# Fitting a minibinder to formyltetrahydrofolate deformylase

A protein surface that mixes oily side chains, charged groups and exposed backbone poses a chemical problem: a partner must cover the nonpolar parts while making up for the water it strips from the polar ones. Here that surface belongs to formyltetrahydrofolate deformylase from Enterobacterales, possibly a single domain of it, and the partner is a 66-residue minibinder. All structures and binding outcomes below are computed, not measured.

Target sequence: MSQPVIQRKVLRTICPDAKGLIAKITNICYKHQLNIIQNNEFVDHLTGRFFMRTELEGIFNDETLLADLDGALPSGSERELTVSGRQRIVVLVTKEAHCLGDLLMKSAFGGLDVEIAAVIGNHPTLQSLVERFDIPFALVSHEGISREEHDAAMVAEIKKHAPDYVVLAKYMRILTPEFISHFPN

Starting binder: NDDDEADAIKPQLLEASSMFYEFLSAFGRPLAAEIVGGVVTARIRADDDPDDEFDVTIIVLPPSNR

Each mutant is made from the parent sequence, the best binder so far. Edited positions always belong to the binder.

## 1. Position 61

Binder L61, just past strand 3, rests against target P163, D164, Y165, V166 and F183 and shares a backbone hydrogen bond with D164. What does L to R at position 61 do?

Result: The mutant scores below the parent sequence and is set aside. It has no reliable modelled pose, but a charged group plausibly suits this largely nonpolar niche less well than leucine.

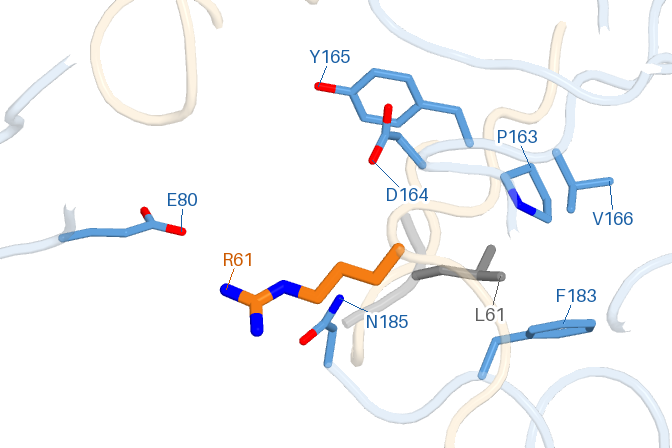
L to R at position 61, laid onto the parent's pose, with the old side chain gray, the new one orange and target residues including P163, Y165 and F183 blue. The close-ups each come from a single predicted structure, whose polar contacts are dashed; the text goes by what most predictions agree on, which may be fewer bonds.

## 2. Positions 15 and 58

Binder E15 in helix 1 has no stable contact, while I58 in strand 3 lies against target Y165. How do E to Y at position 15 and I to Y at position 58 fare together?

Result: Predicted binding is far weaker, no dependable pose emerges, and neither edit is kept. A ring at 58 may crowd the strand, though the two effects cannot be separated.

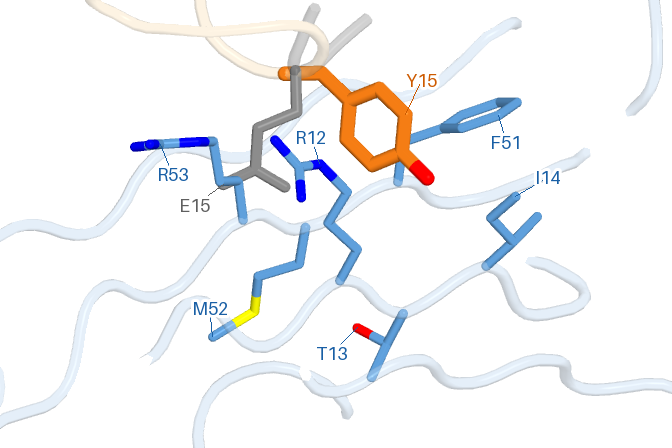
E to Y at position 15, with target R12, I14, F51 and R53.

## 3. Position 14

In helix 1, binder L14 leans on target F42. What follows from L to M at position 14?

Result: The mutant scores level with the parent sequence, which stays. Methionine leaves target F42 and only grazes N40, suggesting that the original contact contributes little.

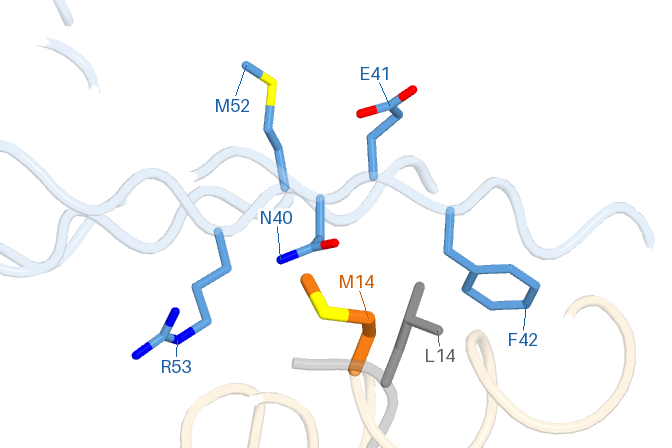
L to M at position 14, with target N40, F42 and R53.

## 4. Position 5

Binder E5, in helix 1, makes no lasting contact with the target. What is the effect of reversing its charge, E to R at position 5?

Result: Predicted binding is essentially unchanged, and the edit is dropped. Arginine finds no partner either, which probably explains the indifference. Elsewhere, binder E22 meets target L112.

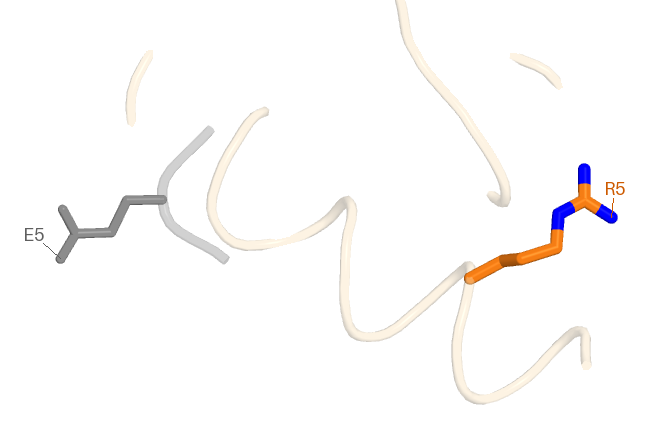
E to R at position 5, with the old binder laid onto the new pose and no target residue near enough to draw.

## 5. Positions 26 and 48

The backbone of binder A26, in helix 2, hydrogen-bonds to target K106, and loop residue D48 brushes target H98. What happens with A to Q at position 26 and D to E at position 48?

Result: This pair scores below the parent sequence and is discarded. Both side chains grow, so crowding is possible, but without a trustworthy pose the cause remains open.

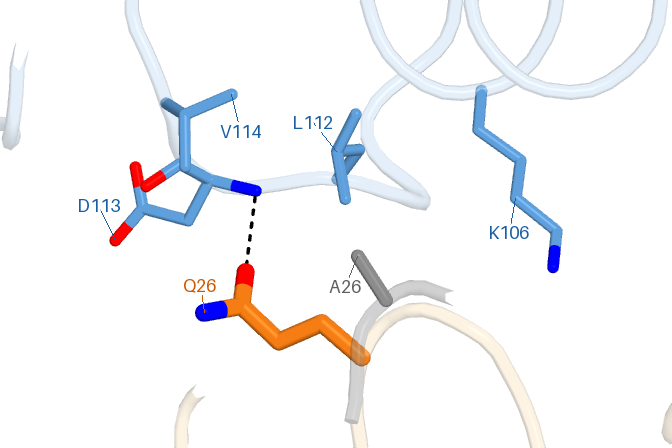
A to Q at position 26, with target K106, L112, D113 and V114.

## 6. Position 15

Binder E15 still lacks a regular partner on the target. How does removing its side chain from helix 1, E to G at position 15, affect the design?

Result: The two designs score alike, so E15 stays. Glycine skims target E41 and the pose shifts, parting binder F23 from target L103 and breaking the salt bridge from binder R66 to target D164. Neither contact appears essential.

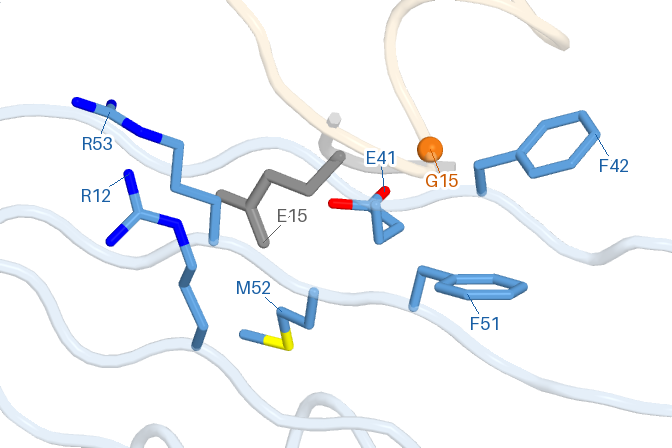
E to G at position 15, with target R12, E41, F42 and F51.

## 7. Position 55

Binder D55, in strand 3, pairs backbone to backbone with target K170. What comes of D to N at position 55?

Result: Predicted binding holds steady, and the parent sequence is retained. The pose moves and binder R66 loses its salt bridge, but the bond to target K170 survives, as expected of one that uses no side chain.

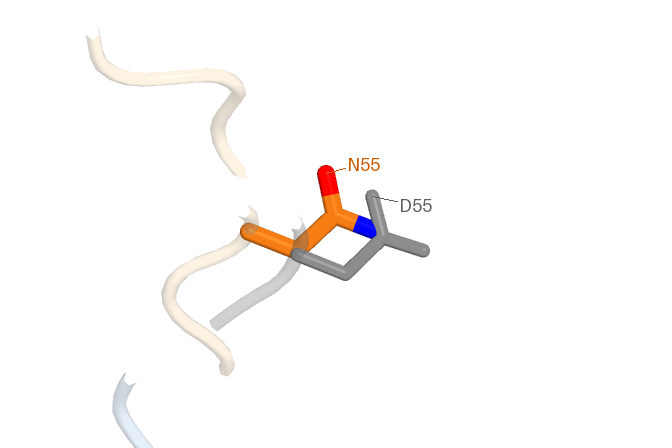
D to N at position 55, with no target residue near enough to draw.

## 8. Positions 20 and 58

Binder F20 in helix 2 and I58 in strand 3 both press on target Y165. Where does a mutant with F to W at position 20 and I to E at position 58 rank?

Result: It scores far below the parent sequence, cannot be placed reliably, and is dropped. Burying a carboxylate at 58 could be costly, as could squeezing in a larger ring at 20. Both mutants altered at 58 so far fare badly, but each carries a second edit.

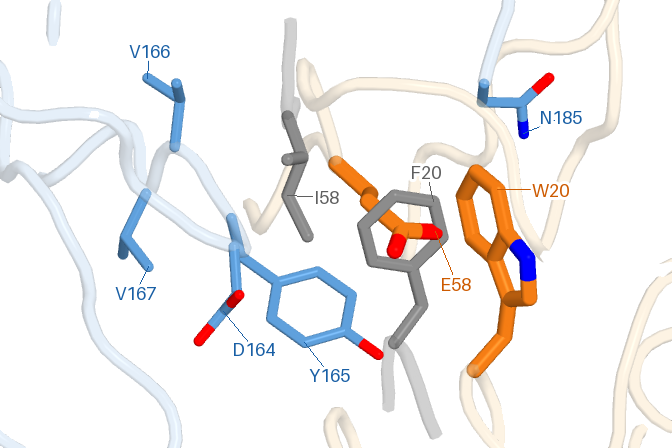
F to W at position 20 and I to E at position 58, with target Y165, V166 and V167.

## 9. Position 60

At the end of strand 3, binder V60 touches target Y165, and its backbone hydrogen-bonds to target N185. What does V to R at position 60 do?

Result: Predicted binding is stronger, and this mutant becomes the parent sequence. Arginine keeps the Y165 contact without the N185 bond, while binder F23 trades target L103 for Y165. The longer side chain may cover the tyrosine better; no new salt bridge appears.

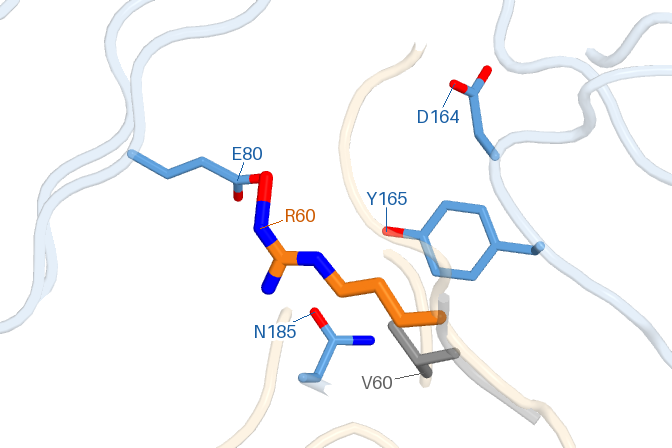
V to R at position 60, with target E80, D164, Y165 and N185.

## 10. Position 23

From helix 2, binder F23 reaches target I89, L112, V114 and Y165. How does this nonpolar cluster respond to F to L at position 23?

Result: The mutant scores above the parent sequence and replaces it. Leucine contacts target I89, L112, Y165 and V167. Binder S17 gains a hydrogen bond to target Y165, and binder M19 reaches target V114, so the smaller side chain may let the helix settle more snugly.

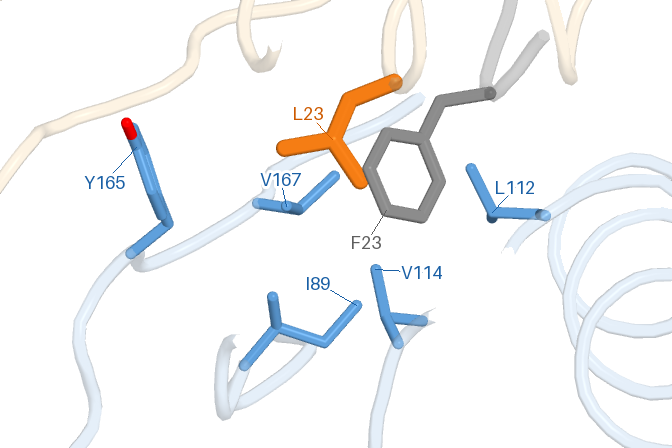
F to L at position 23, with target I89, L112, V114, Y165 and V167.

## 11. Position 54

Binder F54, in strand 3, lies against target C99 and K170. What is the effect of adding a hydroxyl, F to Y at position 54?

Result: Predicted binding is about the same, and F54 stays. Tyrosine touches the same two residues, so its hydroxyl seems to add little. Elsewhere, the backbone of binder R60 bonds to target N185, and binder R66 leaves target R88.

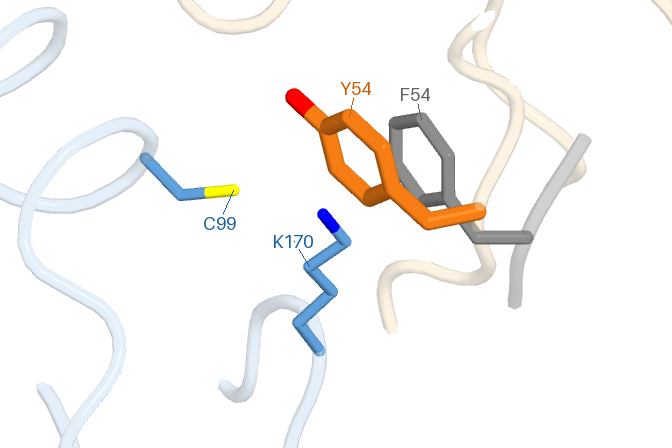
F to Y at position 54, with target C99 and K170.

## 12. Position 23

Binder L23 now sits among target I89, L112, Y165 and V167. What follows from L to G at position 23?

Result: The mutant scores far below the parent sequence and has no dependable pose, so leucine remains. Glycine probably leaves a cavity and may loosen helix 2. Of the three residues compared here, the medium-sized one does best.

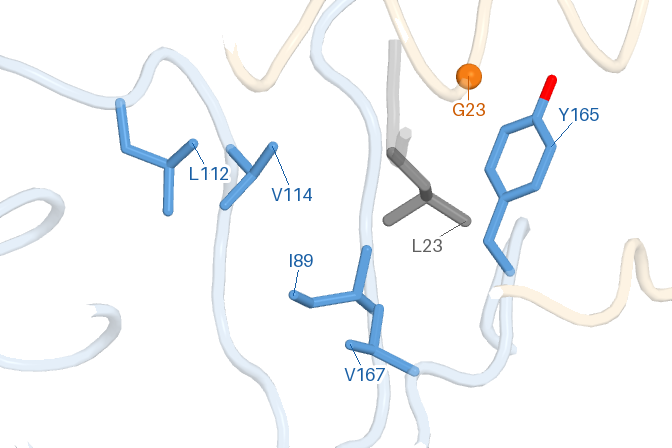
L to G at position 23, with target I89, L112, Y165 and V167.

## 13. Positions 14 and 59

Binder L14 now touches target F51. In strand 3, I59 pairs with the backbone of target V166 and contacts target I180 and F183. How do L to M at position 14 and I to F at position 59 fare?

Result: They roughly tie with the parent sequence and are not kept. Methionine holds target F51, while phenylalanine preserves the backbone bond and meets target L168, L175, F179 and F183. Binder E15 gains a salt bridge to target R49, but binder T57 stops packing against L168, so gains and losses may cancel.

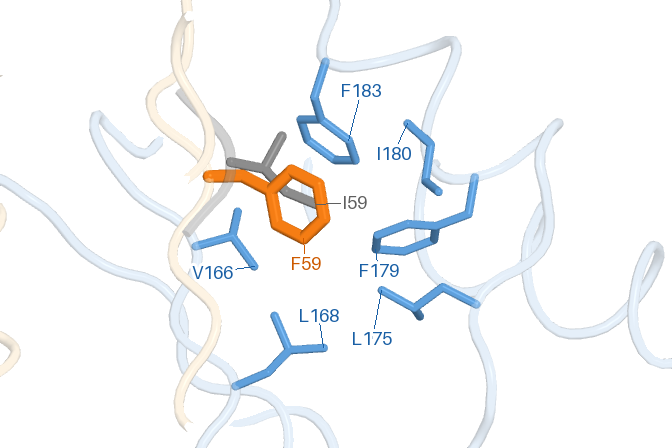
I to F at position 59, with target L168, L175, F179 and F183.

## 14. Positions 11 and 38

In the current parent sequence, P11 of helix 1 has no stable contact, and loop residue G38 grazes target N185. What happens with P to A at position 11 and G to N at position 38?

Result: Predicted binding is stronger, and both edits carry forward. Alanine nestles against target D44 and F51, while asparagine touches target N185 and hydrogen-bonds to the backbone of F183. Binder D7 meets target F42, and binder E15 forms a salt bridge with target R49. A more regular helix, the added hydrogen bond, or both could be responsible.

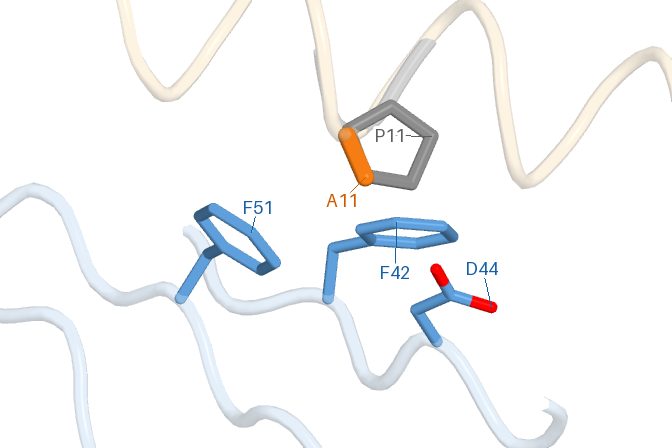
P to A at position 11, with the old binder laid onto the new pose beside target F42, D44 and F51.

## 15. Position 60

Binder R60 lies along target Y165 at the end of strand 3. What does R to M at position 60 do?

Result: The mutant scores on a par with the parent sequence, so R60 stays. Methionine also covers Y165, which suggests that arginine's advantage over valine comes from a long, flexible side chain more than from charge.

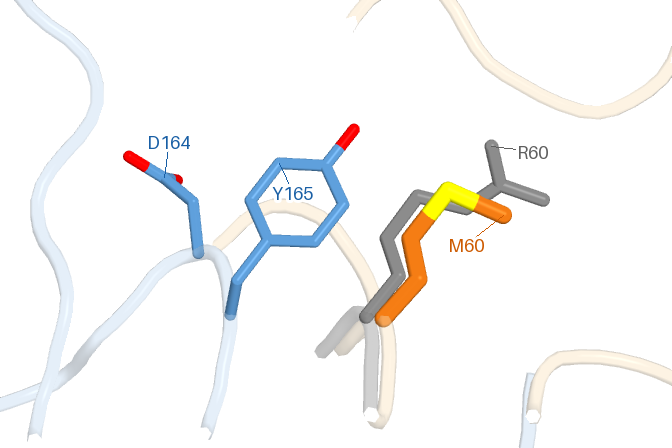
R to M at position 60, with target D164 and Y165.

## 16. Positions 58 and 61

Binder I58 touches target Y165, and L61 contacts target P163, Y165 and F183 while pairing with the backbone of D164. Where do I to T at position 58 and L to Y at position 61 leave the design?

Result: Predicted binding is weaker, and both edits are dropped. Threonine only skims target Y165, V166 and V167. Tyrosine keeps the backbone bond and reaches target I158 but leaves Y165. Thinner packing around Y165 is a plausible cause, despite a new hydrogen bond to it from binder R60, and either edit could be to blame.

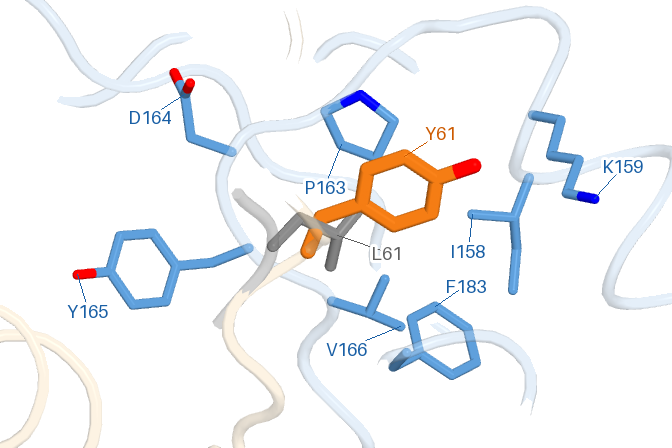
L to Y at position 61, with target I158, P163, D164, Y165 and F183.

## 17. Positions 54 and 57

In strand 3, binder F54 touches target C99 and K170, while T57 contacts target L168 and L175 and pairs with the backbone of L168. What comes of F to Q at position 54 and T to I at position 57?

Result: Predicted binding hardly moves, and the parent sequence stands. Glutamine retains only C99, isoleucine keeps threonine's contacts, and binder V56 leaves target A169. Both positions seem tolerant, unless opposing effects cancel.

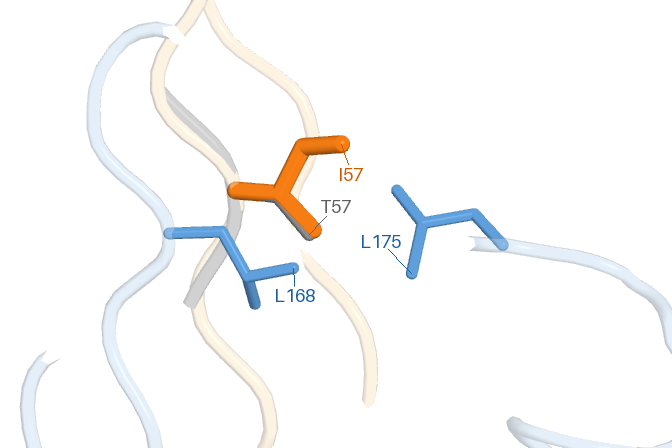
T to I at position 57, with target L168 and L175.

## 18. Positions 17 and 18

Binder S17, in the loop before helix 2, hydrogen-bonds to target Y165. S18 opens that helix and brushes target R12 and R53. How do S to D at position 17 and S to P at position 18 fare?

Result: The mutant scores above the parent sequence, and both edits are kept. Aspartate holds the hydrogen bond and also packs against Y165, proline rests on R12, and binder D48 gains a hydrogen bond to target H98. Aspartate often caps a helix and proline suits its first turn, so the pair may steady this junction, though their shares are unknown.

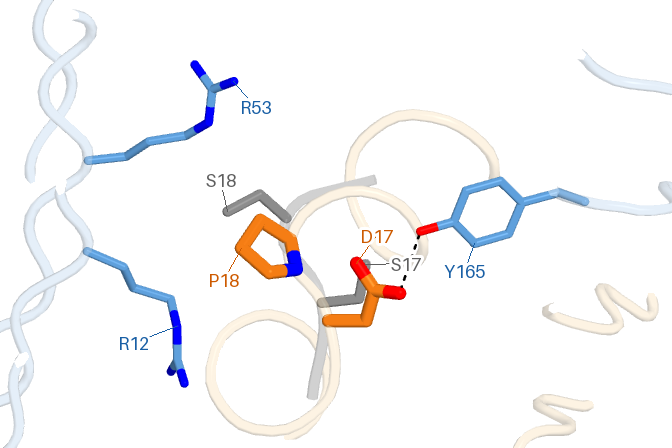
S to D at position 17 and S to P at position 18, with target R12, R53 and Y165.

## What this target wants from a binder

Mutant 18 is the best design overall, scoring far above the start with a confidently predicted interface. Its changed residues are A11, D17, P18, L23, N38 and R60.

Final binder: NDDDEADAIKAQLLEADPMFYELLSAFGRPLAAEIVGNVVTARIRADDDPDDEFDVTIIRLPPSNR

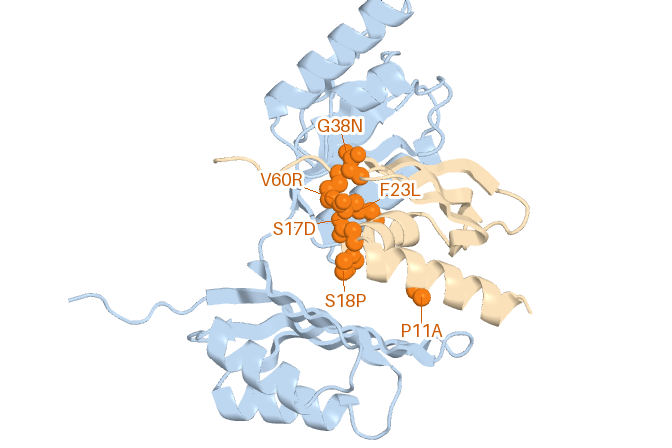
The final complex, with the target pale blue, the binder pale orange and side chains that differ from the start shown as orange spheres.

The predictions favor a binder whose backbone at positions 55, 57, 59 and 61 pairs with target K170, L168, V166 and D164. Side chains at 54, 55, 57 and 59 appear to allow some variation. Around target Y165, the favored arrangement combines nonpolar M19, F20, I58 and L61 on the binder with a long side chain at 60, charged or neutral, and a hydrogen-bonding residue at 17.

On helix 2, leucine at 23 best suits the cluster around target I89, L112 and V167, while binder F27, never varied, covers target C99 and L103. Toward the edges, the predictions favor binder A11 with N38, and D17 with P18, each supported only as a pair.

They disfavor glycine at 23, arginine at 61, and glutamine at 26 combined with glutamate at 48. Aromatic, charged or small polar replacements for binder I58 also look best avoided, although each is tested only alongside another edit.